The starting design is an antibody Fv that sits against a largely helical face of the GIY-YIG domain of UvrABC system protein C from Anaplasma marginale.

Target: DVAGVYKMLGANGLVLYVGKAKDLKKRLRSYYNFNQMSDRILAMVGHITELDVIVTQSEAEALLLEAQLIKTLKPKYNI

Starting design: VH: QITLKESGPTLVKPTQTLTLTCTFSGFSDVTDLDLFSWIRQPPGKALEWLASIFGDDDKSNNPSLKSRLTVTKDTSKNQVVLTMTNMDPVDTATYYCARSLAIGGIPTPLGVWGQGTLVTVSS VL: DIQMTQSPSSLSTSVGDRVTITCRASQGIYKLLAWYQQKPGKAPKLLIYAASSLHSGVASRFSGSGSGTDFTFTISSLQPEDVATYFCQQYFSRRLTFGQGTKLEIK

Structure prediction before any mutation:
Amino acid sequence: DVAGVYKMLGANGLVLYVGKAKDLKKRLRSYYNFNQMSDRILAMVGHITELDVIVTQSEAEALLLEAQLIKTLKPKYNI
Amino acid sequence: QITLKESGPTLVKPTQTLTLTCTFSGFSDVTDLDLFSWIRQPPGKALEWLASIFGDDDKSNNPSLKSRLTVTKDTSKNQVVLTMTNMDPVDTATYYCARSLAIGGIPTPLGVWGQGTLVTVSS
Amino acid sequence: DIQMTQSPSSLSTSVGDRVTITCRASQGIYKLLAWYQQKPGKAPKLLIYAASSLHSGVASRFSGSGSGTDFTFTISSLQPEDVATYFCQQYFSRRLTFGQGTKLEIK
């Protein structure tokens, strides 16, 4: 129901991955059933200790914010 | 910011059913990946995982305790409840509620623990 | 279930000494292993996760290593405040299992 950006965090607020969704709850729930893991994805998941979200007014705002955060933070697990 | 607190009886008699409540706060409605776990520790002994619940109905129980355990979650009350039937003196332990995330079927490390509650099972 | 076997069960050593504790998993768990510190009457505190990553606010004298089945936890120079029980925990499986713990004392 709510558009926004999510951050997968390690210790000390280290941002491991940034993603966006037009429905944050649906997108985050889909990670529970994520069952095909490369070594890279398994390493990322093993380092996650917390999630953080930023709610936006629209999917367009989420897209822009995601791009900004990836550019500035250069998270290890974003390409 | 996220807190957990266990509550329930501190003394039960053998054969009675134990009910423990974990009250949680500081959670976001938007992040729905929380896994709540019940873990116990007999005095001077190792930690033992009892049960976990993800969402309202995805539950896991320690098979060594079989059907003695029921875990439920009431999100409207911010509570996770453990029920353990047929208590015995060997079940005397400190009972902890803990929280992690579950991603790809893998729980994250247990970074948030309640303070624990000692439950003594004695005649 | 994945058994976690920890060694030693107890350890008594001096301030300033290097402390090493080992943990073996009964099957491969990649690096999905955490180390906890527990002081008497307190809940466990997460120190290390992903085998070697320090949790927030944890002193740099604590470290971890290992992969697969064999893991090591190290305190580089023991301090008085490090008297506690330490235990490992695998998080490869939703059926969480813990090492039996290592009680660390200063002689």

Binder residues are marked HC (heavy chain) or LC (light chain) and numbered sequentially along each chain; unmarked residues are the target's. CDR-H1 lies against Leu28 and Arg29, while CDR-H3 pairs with the backbone of Tyr31 and Tyr32 and covers Met37, Val45 and Ile48. The light chain gathers around Gly46 and His47 and extends to Asn12. All structures and binding effects here come from calculation rather than experiment.

Problem: What does LC S53T, in CDR-L2, do to the starting design?

Solution: It is predicted to be deleterious. Threonine keeps serine's hydrogen bond to His47 and adds packing there, but elsewhere HC Val30 loses Leu24 and Val53, which may outweigh the gain. The starting design remains the template, the best design so far.

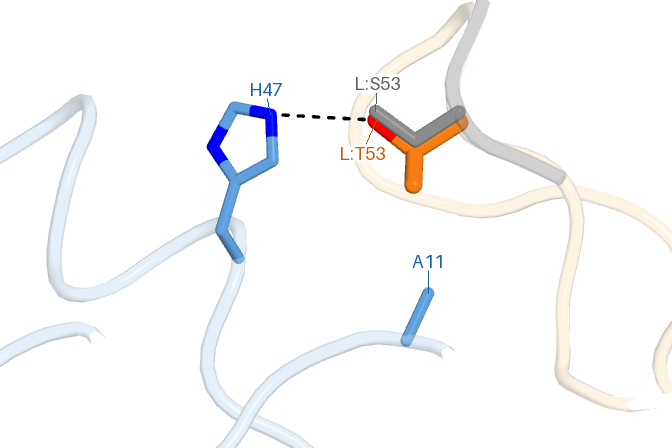
LC S53T beside Ala11 and His47, with the old side chain gray, the new one orange and target residues blue. Only one of the repeated predictions is pictured each time, with dashes for its possible hydrogen bonds; only those that persist from model to model count as bonds in the text.

Problem: How does HC D32Q, in CDR-H1, fare?

Solution: The calculation favors it, and it becomes the template. Aspartate's salt bridge with Arg29 gives way to a backbone hydrogen bond, while the longer, neutral glutamine lies against Lys25 and hydrogen-bonds to it. This basic patch apparently does not require an acidic partner.

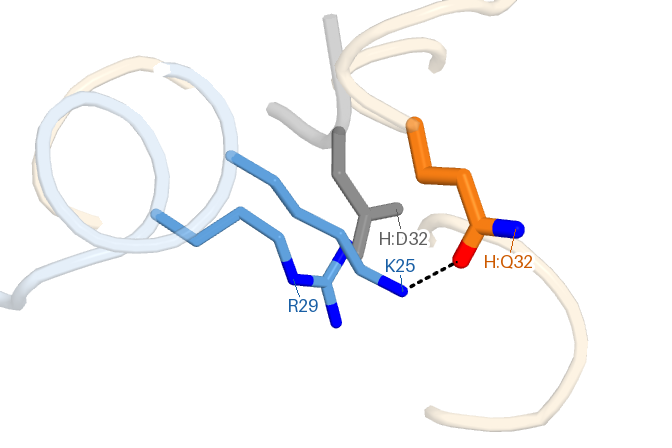
HC D32Q with Lys25 and Arg29.

Problem: What happens when HC Q32P, HC G104N and LC K31S are combined?

Solution: The set is predicted to be neutral, so the template stays. In a shifted pose, proline trades the Lys25 contacts for packing against Leu28, Arg29 and Tyr32. In CDR-H3, glycine's backbone bonds to Leu28 and Tyr32 are replaced by asparagine's to Tyr31, with packing on Phe34 and Val45. LC position 31 makes no lasting contact either way.

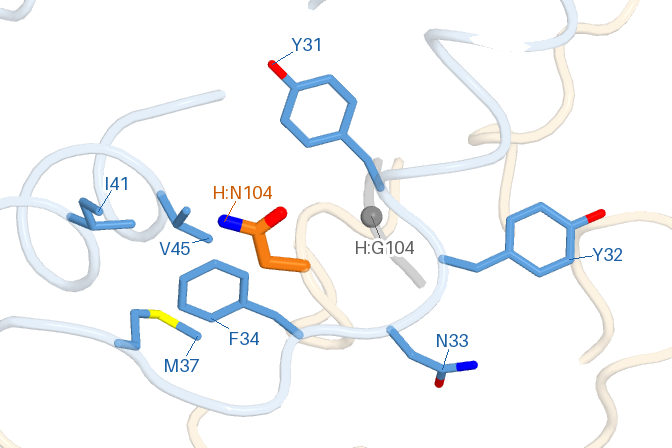
HC G104N among Tyr31, Tyr32, Phe34 and Val45.

Problem: What about HC D29L, HC D56N and HC G104N together?

Solution: This mutant is a far poorer predicted binder and is set aside. Neither aspartate, in CDR-H1 or CDR-H2, holds the target steadily in the template, whereas the glycine bonds to its backbone. The mutant cannot be placed reliably, so contacts cannot explain the drop.

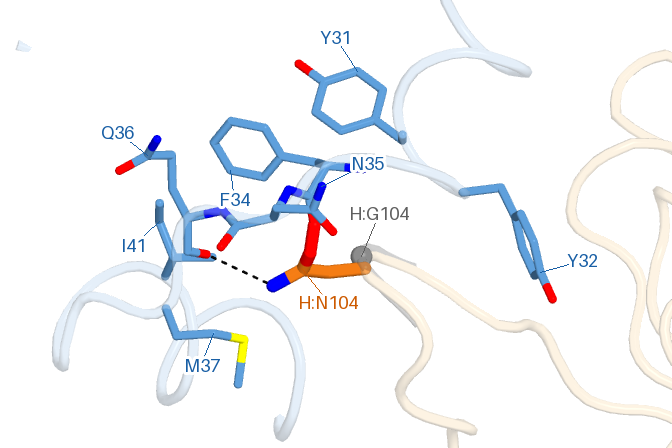
HC G104N near Tyr31, Tyr32 and Phe34, with the old binder laid onto the new pose.

Problem: What does HC G104N do alone?

Solution: It is probably deleterious in the calculation, and glycine stays. Asparagine preserves the backbone bonds to Leu28 and Tyr32 and adds hydrogen bonds around Arg27, Leu28 and Ser30. However, HC Thr31 loses Leu28 and HC Ile103 loses Ile48, suggesting that fitting a side chain here costs packing nearby.

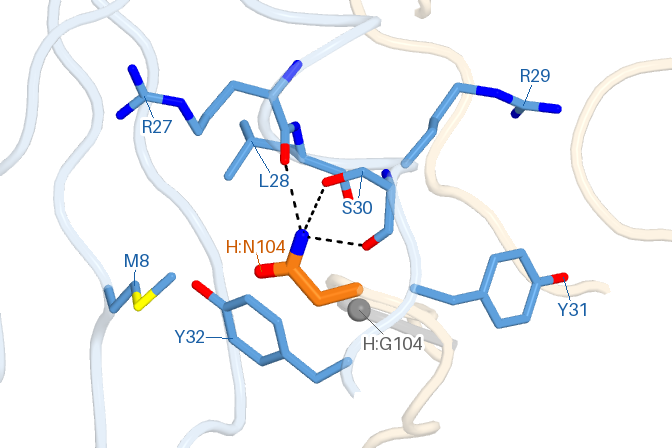
HC G104N with Arg27, Leu28, Ser30 and Tyr32.

Problem: How does CDR-H1 respond to HC T31E?

Solution: The replacement is expected to reduce affinity and is not kept. Threonine rests against Leu28, but glutamate finds no stable partner, plausibly because a charge suits this nonpolar spot poorly. HC Asp29 gains contact with Val53 but also approaches the like-charged Asp52.

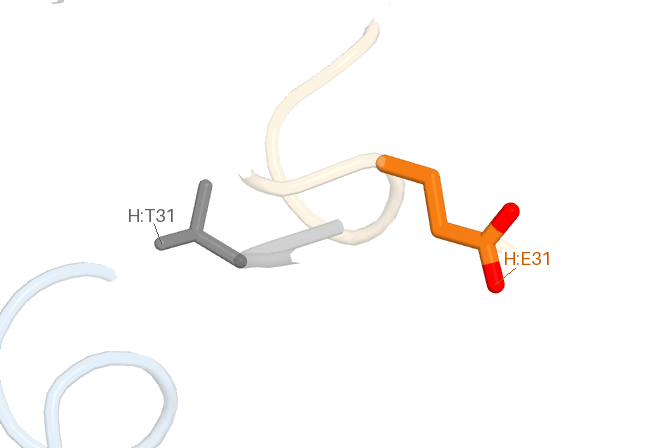
HC T31E, with the old binder laid onto the new pose and no target residue near enough to draw.

Problem: What follows from HC G105I, in CDR-H3?

Solution: It is strongly disfavored by the calculation, leaving the template unchanged. Glycine only grazes Ser30 and Tyr31, and with isoleucine no dependable pose emerges. The loop may need glycine's small size or backbone freedom.

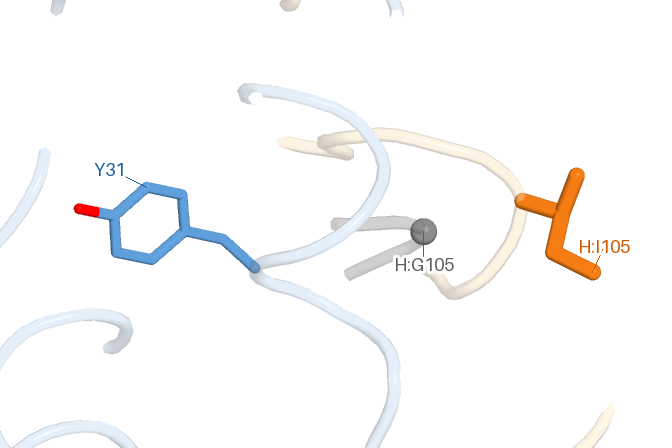
HC G105I beside Tyr31.

Problem: How do HC D56N, HC G111N and LC S53T perform as a group?

Solution: They give a poorer predicted binder, which is dropped. Both HC positions go from no steady contact to hydrogen bonding: HC Asn56 with Tyr32, and HC Asn111, in CDR-H3, with Glu50 and the Thr49 backbone. LC Thr53 again adds packing on His47. Yet the pose shifts and CDR-H1 loses contacts with Leu28 and Arg29, perhaps the greater cost.

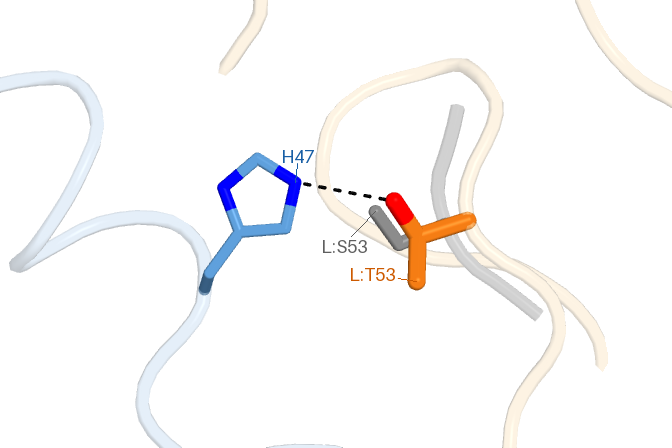
LC S53T next to His47.

Problem: What is the effect of LC S56F, in CDR-L2?

Solution: Affinity is expected to fall sharply, so serine stays. It hydrogen-bonds to both the backbone and side chain of Asn12, whereas phenylalanine, lacking a hydroxyl, can only lean on that residue. This target loop seems to prefer a small polar partner.

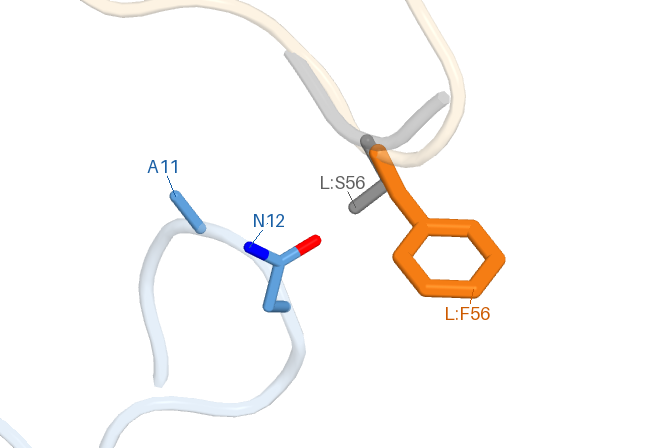
LC S56F with Ala11 and Asn12.

Problem: How does HC T31I compare with the template?

Solution: It is predicted to be slightly beneficial and is carried forward. Where threonine touches Leu28, isoleucine reaches Lys25 and Val53, and HC Leu101 gains Leu51. Taken with the glutamate result, this suggests a preference for nonpolar side chains here.

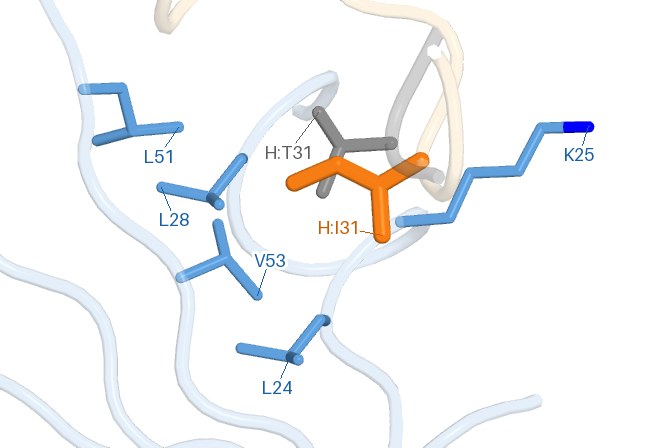
HC T31I among Leu24, Lys25, Leu28, Leu51 and Val53.

Problem: What does HC G104N do on this updated template?

Solution: The calculation disfavors it heavily, and it is discarded. The glycine version pairs with the backbone of Leu28 and Tyr32, while the mutant has no trustworthy pose to inspect. The size of a replacement's penalty can evidently depend on the surrounding sequence.

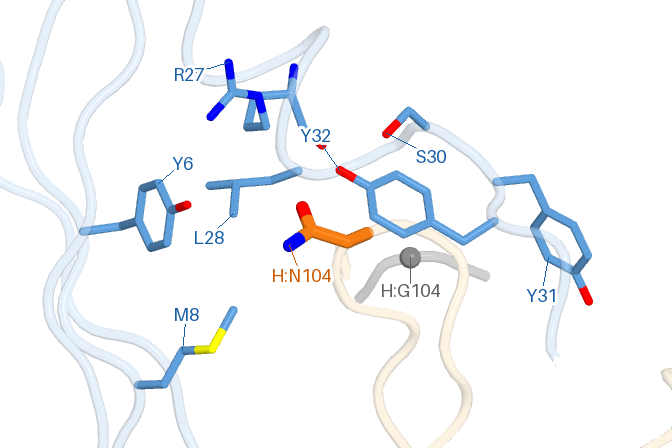
HC G104N near Arg27, Leu28, Tyr31 and Tyr32.

Problem: What comes of pairing HC Q32P with HC A102L?

Solution: The pair is expected to enhance affinity and becomes the template. Proline gives up glutamine's Lys25 contacts but retains the backbone hydrogen bond to Arg29. In CDR-H3, alanine merely brushes Leu28, and leucine just skims Leu28 and Tyr31. Nearby, HC Ile31 gains Leu28 while losing Val53, and HC Leu33 gains Leu51. Proline may stiffen CDR-H1 usefully, but neither replacement can be credited alone.

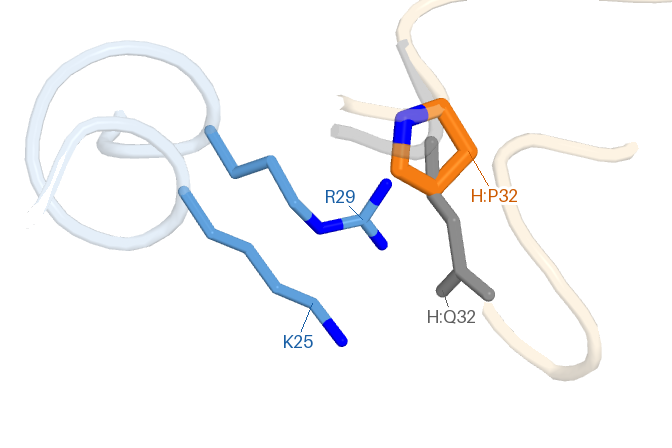
HC Q32P with Lys25 and Arg29.

Problem: Where do HC D56N, LC S53T and LC H55Y lead?

Solution: This mutant is a better predicted binder, and all three replacements are kept. In CDR-L2, histidine hardly reaches Ala11, whereas the larger tyrosine settles against Thr49. LC Thr53 adds packing to its His47 hydrogen bond, HC position 56 still has no steady partner, and CDR-H1 packing moves toward Leu51 and Val53. Tyrosine is a tempting explanation, since the other replacements also appear in disfavored mutants, but it is never tested alone.

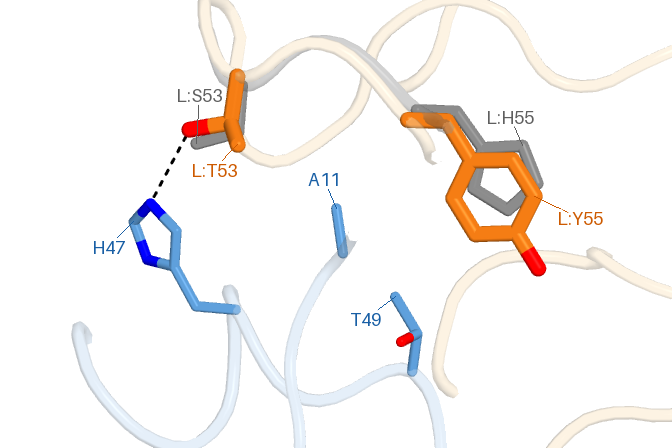
LC S53T and LC H55Y with Ala11, His47 and Thr49.

Problem: What do HC R99H and LC A50R do together?

Solution: They are predicted to be strongly deleterious, and the template stands. In CDR-H3, histidine loses arginine's salt bridge with Glu50 and finds no substitute. In CDR-L2, arginine extends alanine's His47 packing to Gly46, but LC Thr53 loses its hydrogen bond to His47. Either disruption could contribute.

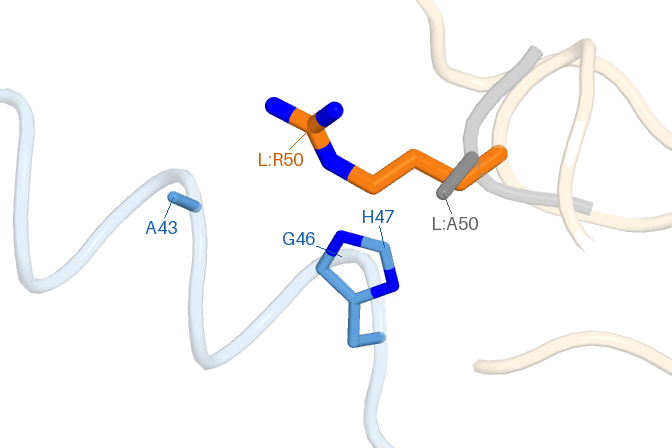
LC A50R beside Ala43, Gly46 and His47.

The best design overall carries HC T31I, HC D32P, HC D56N, HC A102L, LC S53T and LC H55Y. It is a far better predicted binder than the start, with a confidently modelled interface.

Final design: VH: QITLKESGPTLVKPTQTLTLTCTFSGFSDVIPLDLFSWIRQPPGKALEWLASIFGNDDKSNNPSLKSRLTVTKDTSKNQVVLTMTNMDPVDTATYYCARSLLIGGIPTPLGVWGQGTLVTVSS VL: DIQMTQSPSSLSTSVGDRVTITCRASQGIYKLLAWYQQKPGKAPKLLIYAASTLYSGVASRFSGSGSGTDFTFTISSLQPEDVATYFCQQYFSRRLTFGQGTKLEIK

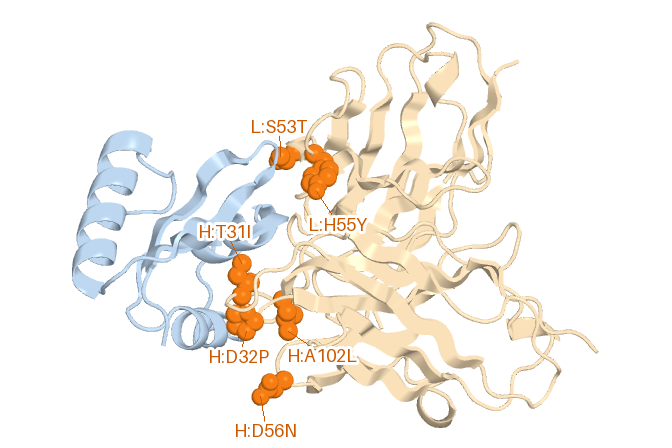
The final complex, with the target pale blue, the binder pale orange and side chains that differ from the start as orange spheres.

Against this target, the predictions favor a nonpolar stretch in CDR-H1, with HC Val30, HC Ile31, HC Pro32 and HC Leu33 covering Leu28, Leu51 and Val53. In CDR-H3, they favor HC Gly104 and HC Gly105 for backbone pairing with Tyr31 and Tyr32, flanked by the hydrophobic HC Ile103 and HC Ile106 over Met37, Val45 and Ile48. The long, positive HC Arg99 stays opposite Glu50.

On the light chain, the favored arrangement places LC Tyr49, LC Tyr55 and LC Tyr91 along Gly46, His47 and Thr49, with small hydroxyl side chains at LC position 53 for His47 and LC position 56 for Asn12. The calculations argue against glutamate at HC position 31, larger residues at the two glycines, phenylalanine at LC position 56, and HC R99H combined with LC A50R. They also caution against chasing new hydrogen bonds at the expense of existing packing.